Q: What chemical problem does this site on a bacterial 4Fe-4S ferredoxin-type domain-containing protein pose for an antibody Fv?

A: The surface is largely polar, with acidic and basic side chains close together. A binder must replace the water around these groups with suitable partners while fitting against loops and short strands. The structures and binding effects discussed here all come from computation rather than experiment.

Q: The target sequence is: MEPSEKGKGTWEGVPREEIPWFPHILDDLCDGCEACVKFCSFGVYEYDERTNKVKVANPFNCVVRCSGCAAKCEPKAIVFPPLEILETFRKR

The starting Fv is: VH: EVKLLESGGGLVQPGGSQKLSCAASGFTEKKGVMSWVRQAPGKGLEWIGEISITQGKLNYTPSLKDKFIISRDNAKNTLYLQMSKVRSEDTALYYCARQHKPPNIYWGQGTTLTVSS VL: DIVMTQAAFSNPVTLGTSASISCRSSKSLVDSNGKTDLYWYLQKPGQSPQLLIYQLSNRKSGVPDRFSSSGSGTDFTLRISRVEAEDVGVYYCAQHLELPLTFGGGTKLEIK

The predicted pose of the binder on its target:
């Protein structure tokens, strides 16, 4: 909610959906604890009880540069792209 | 040791209502989804919908949503399918399935609903 | 909805030879975690479906290694080497990527 209102679908003038900034789940490490689901207020994750895994249901709800949920994941199943990719998307 | 047993099938008049049951036993895992899948005579498999066991989250095939109601009694480990306004095309073998974390997918033997014309 | 497409019949095969069953999806089945959510089921005559392959290429415990599955994000093949009489039945591919879960129409394996 907050990111969509602030960005209005853009980040520094670039449409949000053109920027591949969102978490990636290492499926083999995810234990289904749902800590990331509860931590992220932007609704990026959904818990899938069918697989006992978390999936990135709404990747573009993730705020560009945000990665705080990775610290909450004890099995270290959440990874983010390096910050350097954002340099290729900076526009004016 | 795990078992899914469907019941409640049989002959139903068009426009009528029917409630199918699926009793689950022997499952030590408390998480997962339970679902209904049907198979009309000589046809393929059609997923109807599911309910998550711990969260109670319901999902349906959109075209069937207003016709079928899935519910579960957690204390009895029993899944239900309530059907209303049944038509001849609802004649099928109705399977109960339980799924948690591949490859843990289990099927019952099914119960047959026949909608007489 | 993701449409799964299979031919209704395979070419009849001689016992001990190989069979292939094709499946195509209307959309890539690769999920955000890099898993391909393609499943294969066998329904033997008079029985409920049983899982053979999960997530593209993983055999369920107890499934013989003569069953294998491969594919891209939209085109998939189940291969059965050394076909045996007990392999007779209808093979369904299914996608578990999105709800509603959808199945192919099934491919009947026939023995000459």
């Amino acid at each position: 909610m907050e990111p969509s209102e602030k960005g209005k679908g853009t980040w520094e003038g670039v449409p949000r959906e053109e920027i591949p900034w969102f978490p990636h789940i290492l499926d083999d490490l995810c234990d289904g604890c749902e800590a990331c689901v509860k931590f992220c207020s932007f609704g990026v994750y959904e818990y899938d009880e069918r697989t006992n895994k978390v999936k990135v249901a709404n990747p573009f709800n993730c705020v560009v540069r945000c990665s705080g949920c990775a610290a909450k994941c004890e099995p270290k199943a959440i990874v983010f792209p390096p910050l350097e990719i954002l340099e290729t998307f900076r526009k004016r | 040791e795990v078992k899914l047993l469907e019941s409640g099938g049989g002959l139903v008049q068009p426009g009528g209502s029917q409630k199918l049951s699926c009793a689950a036993s022997g499952f030590t895992e408390k998480k997962g989804v339970m679902s209904w899948v049907r198979q009309a005579p000589g046809k393929g498999l059609e997923w109807i919908g599911e309910i998550s066991i711990t969260q109670g989250k319901l999902n349906y095939t959109p075209s069937l949503k207003d016709k079928f109601i899935i519910s579960r009694d957690n204390a009895k480990n029993t899944l239900y399918l309530q059907m209303s306004k049944v038509r001849s095309e609802d004649t099928a073998l109705y399977y109960c399935a339980r799924q948690h974390k591949p490859p843990n997918i289990y099927w019952g033997q099914g119960t047959t609903l026949t909608v007489s014309s | 909805d993701i449409v799964m497409t299979q031919a209704a019949f395979s070419n009849p095969v001689t016992l001990g030879t190989s069979a292939s069953i094709s499946c195509r999806s209307s959309k890539s089945l690769v999920d955000s975690n890099g898993k391909t959510d393609l499943y294969w089921y066998l329904q033997k005559p008079g029985q409920s479906p049983q899982l053979l392959i999960y997530q593209l290429s993983n055999r369920k415990s107890g499934v013989p290694d003569r069953f294998s599955s491969s594919g891209s994000g939209t085109d998939f093949t189940l291969r059965i080497s050394r076909v045996e009489a007990e392999d007779v039945g209808v093979y369904y591919c299914a996608q578990h990527l999105e709800l509603p879960l959808t199945f192919g129409g099934g491919t009947k394996l026939e023995i000459k």

How are residues named?

A: Numbering runs sequentially along each chain. H: and L: mark the antibody's heavy and light chains, and unprefixed residues belong to the target. Initially, the heavy chain surrounds the loop bearing E49, R50 and T51, while CDR-L1 reaches I25, D27, D28 and V54. Each candidate is compared with the baseline, the best design so far.

Q: Is the L:K35Y variant, in CDR-L1, predicted to bind the target more strongly?

A: No, it appears comparable. Tyrosine keeps lysine's contact with D27 but cannot form its salt bridge to D28. That ion pair may be worth little, since exposed charges are already well served by water. The baseline stays.

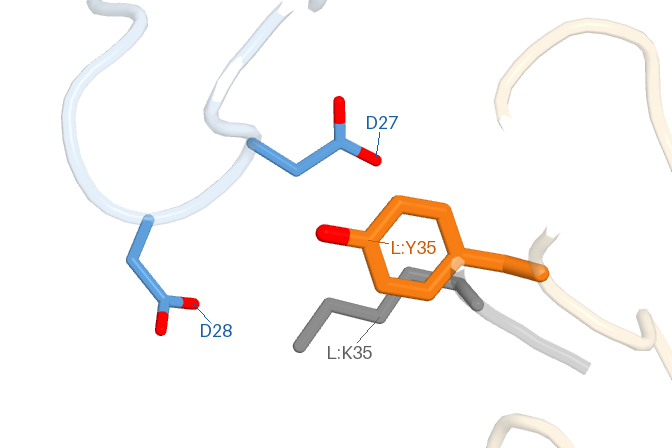
L:K35Y near D27 and D28, with the old side chain gray, the new one orange and target residues blue. Dashes in these pictures mark polar contacts in a single prediction; the discussion ignores those that don't recur across predictions.

Q: Any binding penalty from H:K31R in CDR-H1?

A: None is predicted, and no bonus either. Lysine rests against E49. Arginine does too, while also leaning on Y47 and hydrogen bonding to Y47, N52 and the backbone of target G32. The cost of desolvating and ordering it may cancel those additions, and it is not kept.

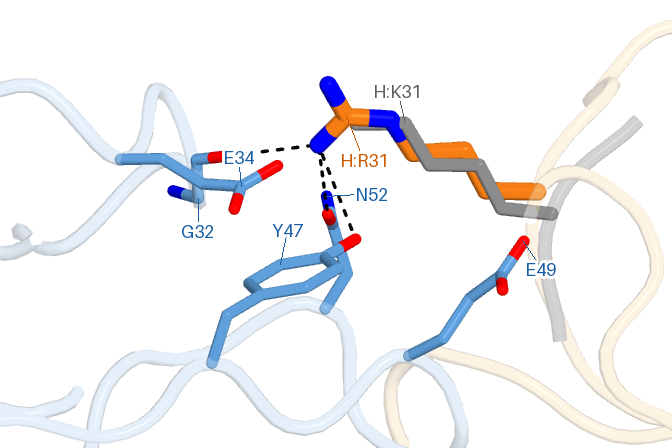
H:K31R with target G32, E34, Y47, E49 and N52.

Q: Predict the consequence of H:S52H, in CDR-H2, for target engagement.

A: Probably no change. Serine's hydrogen bond to E49 gives way to simple contact with the histidine. The backbones of H:I53 and H:Q55 gain hydrogen bonds to E49, while L:N33 loses its hold on I25 and V54. The exchange seems even, and serine stays.

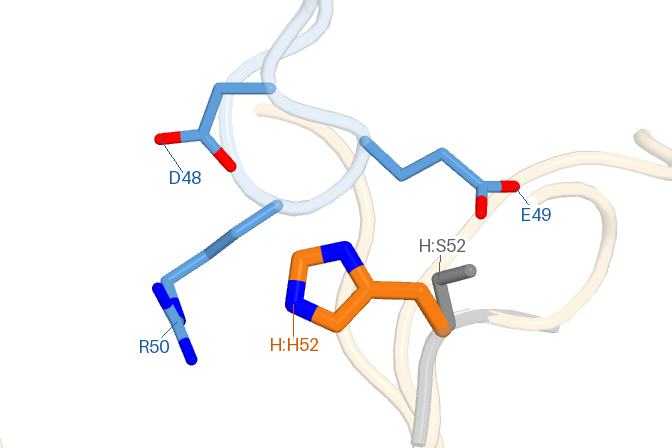
H:S52H beside D48, E49 and R50.

Q: Should I expect H:K31Y with H:G32E, both in CDR-H1, to boost binding?

A: No, expect a decline. The baseline meets E49 through the H:K31 side chain and a backbone hydrogen bond from H:G32, but this candidate cannot be placed reliably on the target. Removing a positive charge and adding a negative one near E49 could be unfavorable, as could crowding the glycine's position. Neither substitution can be blamed alone, and both are dropped.

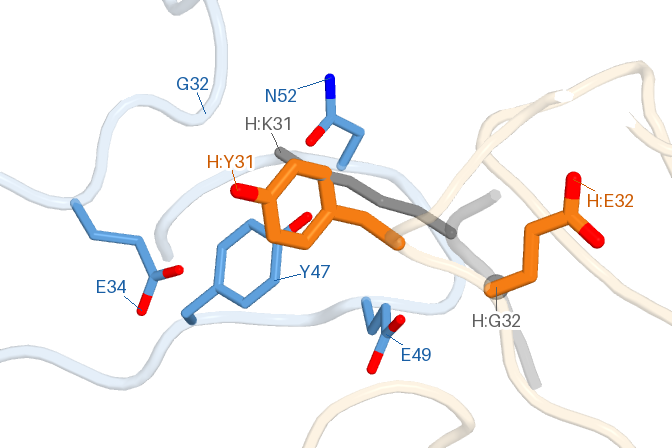
H:K31Y and H:G32E laid onto the earlier design's pose, with target G32, E34, Y47, E49 and N52.

Q: Is the variant with H:Q55P in CDR-H2 and H:H100K in CDR-H3 predicted to bind more strongly?

A: No, it appears to bind more weakly, and its binding geometry is uncertain. In the baseline, the glutamine only grazes E34, Y47 and E49, while the histidine hydrogen bonds to the E49 backbone and lies against N52. Proline might distort CDR-H2, or lysine might sit poorly near R50. The pair leaves this unresolved and is discarded.

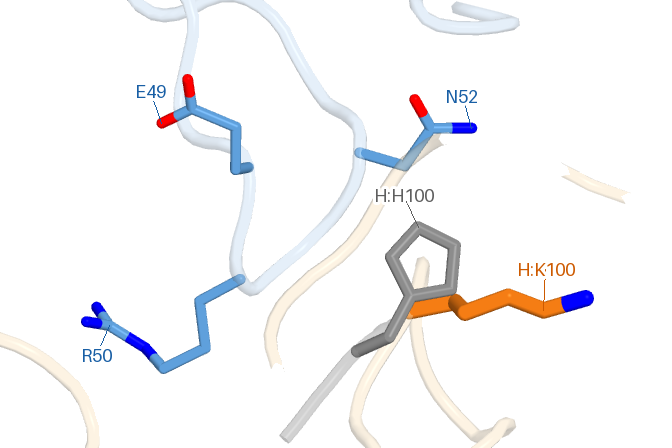
H:H100K near E49, R50 and N52.

Q: Any binding penalty from H:Q99F in CDR-H3?

A: None is expected, nor any bonus. An aromatic ring can stack with arginine, but this one only brushes R50, where glutamine fits more closely. Contacts from H:P102 to T51 and L:N33 to I25 also lapse, apparently at little cost. Glutamine remains.

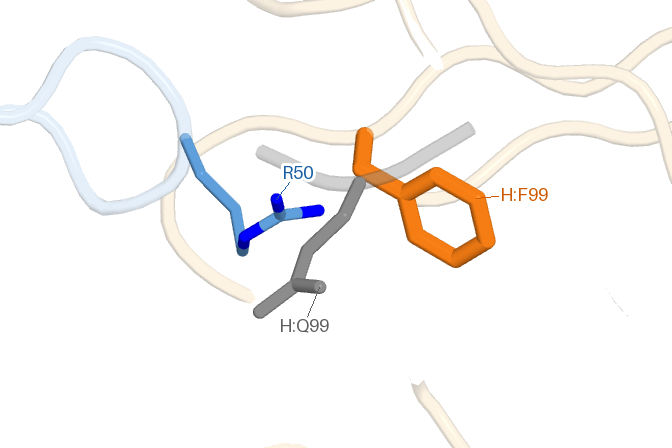
H:Q99F beside R50.

Q: Predict the consequence of L:N33W, in CDR-L1, for engagement.

A: Engagement probably stays the same. Asparagine contacts I25 and D27, hydrogen bonding to D27 and the V54 backbone. Tryptophan instead bonds to the I25 backbone and spreads across I25, D27, K53 and V54. Broader coverage may just offset the lost polar pairing, so the baseline stands.

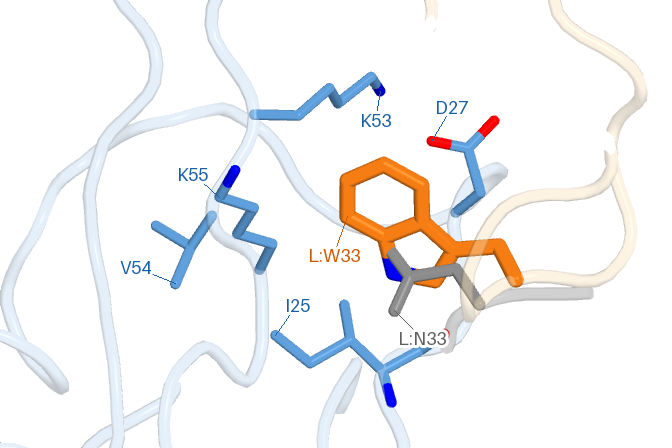
L:N33W among I25, D27, K53, V54 and K55.

Q: Should I expect L:L101T in CDR-L3 to boost binding?

A: No, expect no change. Leucine skims R50, and the shorter threonine makes no lasting target contact, so there seems little to lose locally. Elsewhere, H:K31 gains a hydrogen bond to the backbone of target G32, while L:N33 loses its I25 contact and D27 hydrogen bond. Leucine is retained.

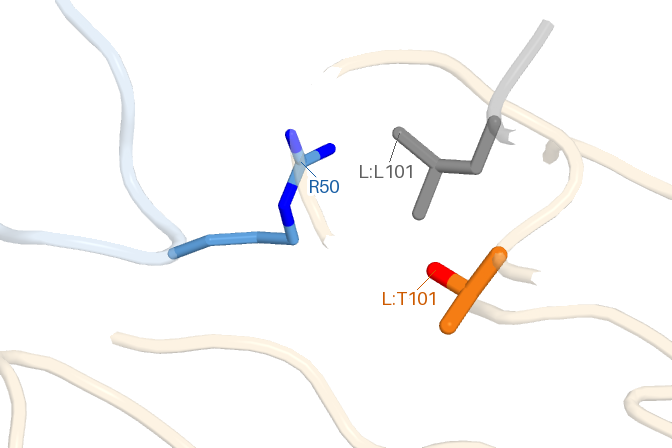
L:L101T near R50.

Q: Is the H:T54Y variant, in CDR-H2, predicted to bind more strongly?

A: Yes, it appears to bind much more strongly, and it becomes the baseline. Threonine lies against E49 and hydrogen bonds to it through both side chain and backbone. Tyrosine keeps only the backbone bond, but the backbones of H:I53 and H:Q55 now join in, and H:K101 meets N52.

The loop may settle better around the carboxylate, whose oxygens are good acceptors for backbone amides. Yet H:S52H gains the same two bonds with no predicted benefit, so the contacts do not fully explain this large effect.

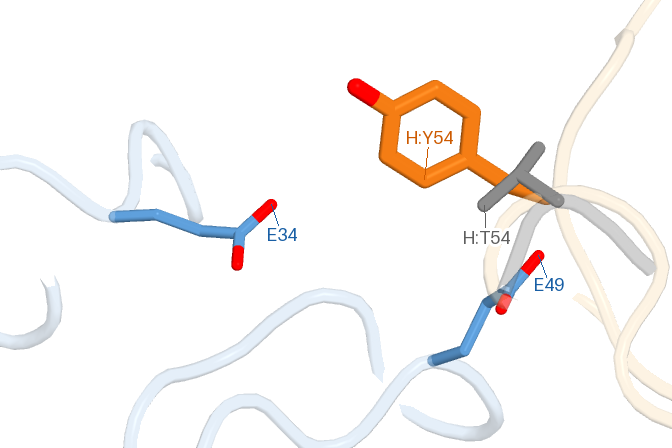
H:T54Y with E34 and E49.

Q: Any binding penalty from H:H100V in CDR-H3?

A: The prediction shows neither penalty nor bonus. Histidine in this baseline rests on N52, whereas valine makes only glancing contact from E49 through N52, and H:K101 loses its N52 contact. Histidine's polar ring thus seems dispensable, but valine is not adopted.

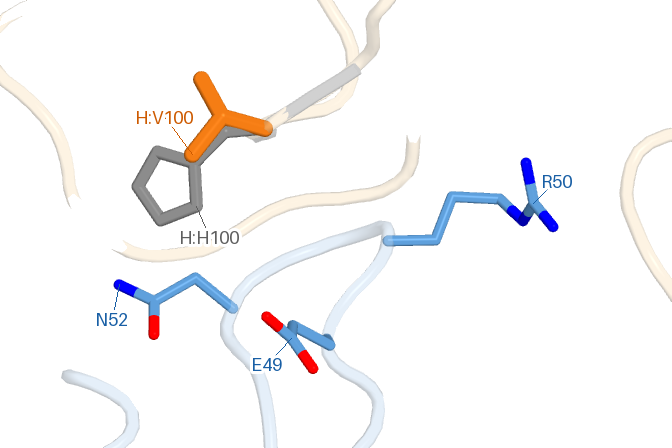
H:H100V near E49, R50 and N52.

Q: Predict the consequence of H:Q55N, in CDR-H2, for engagement.

A: Probably none. Glutamine now lies against Y47 and bonds to E49 through its backbone; asparagine, one carbon shorter, loses both interactions. The backbone bonds from H:I53 and H:Y54 also disappear, while H:K31 gains a salt bridge to E34. Either that compensates or those bonds matter less than they seem. Glutamine stays.

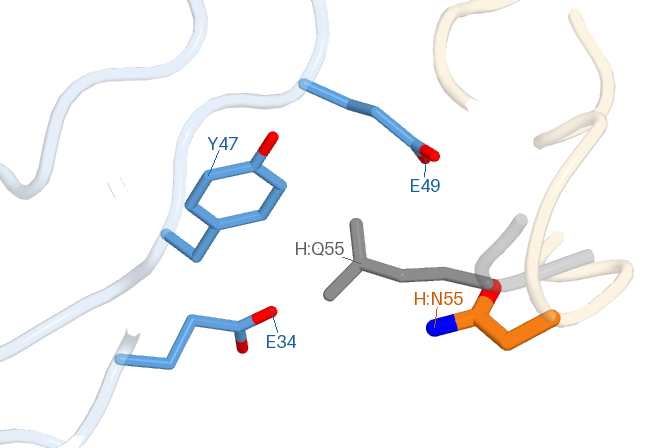
H:Q55N with E34, Y47 and E49.

Q: Should I expect H:H100W in CDR-H3, together with L:K60A in CDR-L2, to boost binding?

A: Yes, a boost is likely, and both substitutions enter the baseline. Tryptophan keeps histidine's contact with N52 and extends to E49, while L:K35 gains a salt bridge to D27. Neither lysine nor alanine at L:60 holds a target contact. The broad indole plausibly covers more of the loop, but removing a charge could act indirectly, so the credit belongs to the pair.

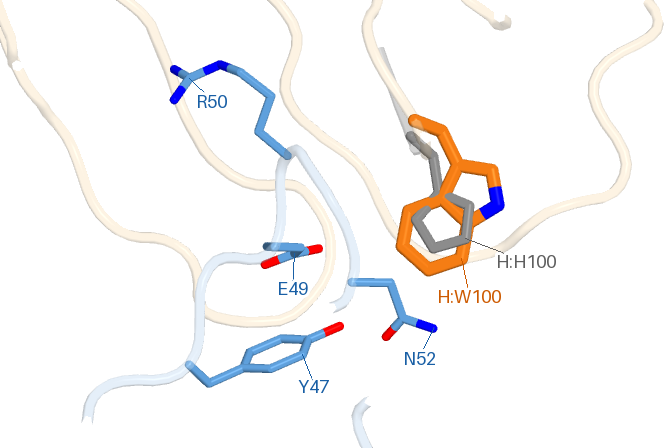
H:H100W beside Y47, E49, R50 and N52.

Q: Is the variant with H:P102A in CDR-H3 and L:D37Q in CDR-L1 predicted to bind more strongly?

A: No, it appears to bind far more weakly and is rejected. Proline sits against T51, which alanine fails to reach, while L:37 has no stable target contact in either form. The baseline's L:D31 salt bridge to K55 and L:S32 contacts with V56 also vanish, despite a new H:K57 salt bridge to E46. Proline's rigidity or the aspartate's charge may help position the loops, but their effects are not separated.

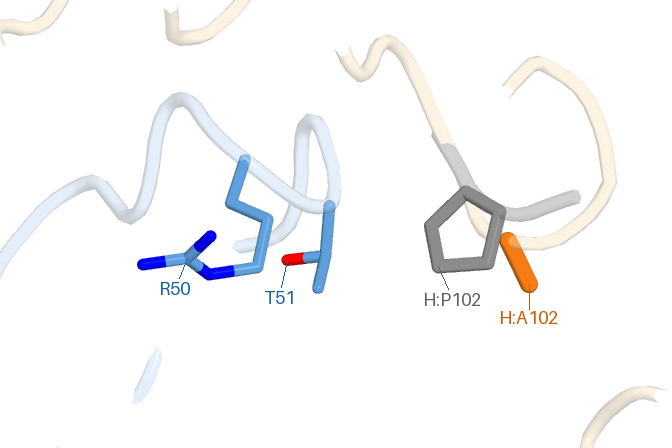
H:P102A near R50 and T51.

Q: Any binding penalty from H:I53T in CDR-H2?

A: None is predicted, and no gain. Threonine preserves isoleucine's backbone hydrogen bond to E49 and adds one from its hydroxyl. With so many partners already, that carboxylate may offer little for another. Isoleucine is kept.

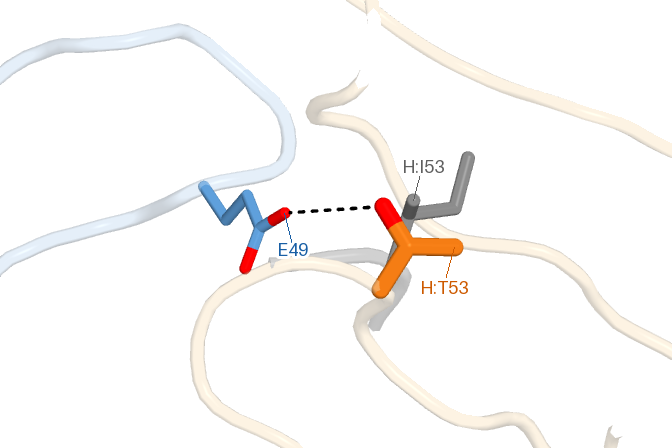
H:I53T beside E49.

Q: Predict the consequence of L:S32D in CDR-L1 with L:L101Y in CDR-L3.

A: Probably much weaker engagement, so neither is kept. Serine nestles against V56 and hydrogen bonds to its backbone, whereas aspartate loses contact. L:D31 also releases K55, and L:N33 releases I25 and V54. Tyrosine does lie against R50 and hydrogen bond to it, where leucine only skims it. A carboxylate could be a poor fit against the strand backbone, although the bulky tyrosine might instead shift the whole Fv.

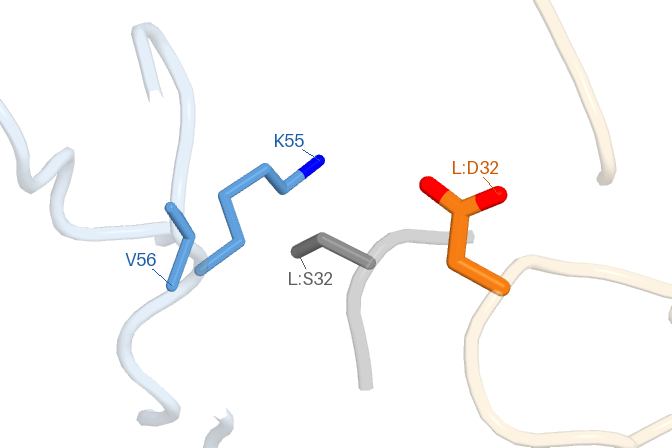
L:S32D near K55 and V56.

Q: Which design is best overall?

A: The one carrying H:T54Y, H:H100W and L:K60A. It is predicted to bind far better than the start, with moderate confidence in the modelled interface.

Its sequence is: VH: EVKLLESGGGLVQPGGSQKLSCAASGFTEKKGVMSWVRQAPGKGLEWIGEISIYQGKLNYTPSLKDKFIISRDNAKNTLYLQMSKVRSEDTALYYCARQWKPPNIYWGQGTTLTVSS VL: DIVMTQAAFSNPVTLGTSASISCRSSKSLVDSNGKTDLYWYLQKPGQSPQLLIYQLSNRASGVPDRFSSSGSGTDFTLRISRVEAEDVGVYYCAQHLELPLTFGGGTKLEIK

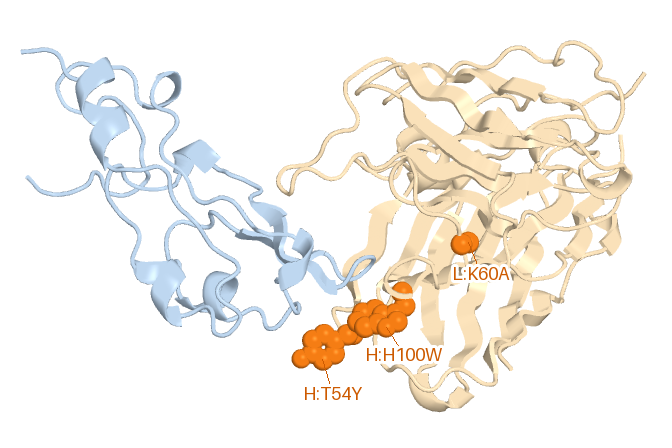
The final complex, with the target pale blue, the binder pale orange and side chains that differ from the start as orange spheres.

Q: What does this target want from a binder?

A: The predictions favor a heavy chain that encloses the E49 loop. Tyrosine at H:54 is the clearest preference, and tryptophan at H:100 is supported alongside L:K60A. Small H:G32 and H:S52 join the CDR-H2 backbone in bonding to E49. Acidic H:E50 pairs with R50, the H:K101 backbone meets that of R50, and H:P102 covers T51.

CDR-L1 supplies a second patch: acidic L:D31 for K55, small neutral L:S32 for V56, L:N33 for D27 and V54, and basic L:K35 for D27 and D28, though the last two positions tolerate aromatics.

The predictions caution against acids at H:32 or L:32, adding proline at H:55 and removing it at H:102, although each warning comes from a paired change. Extra hydrogen bonds alone bring no dependable predicted gain, and both large declines coincide with CDR-L1 letting go of K55 and V56, so the safer course is to preserve both patches together.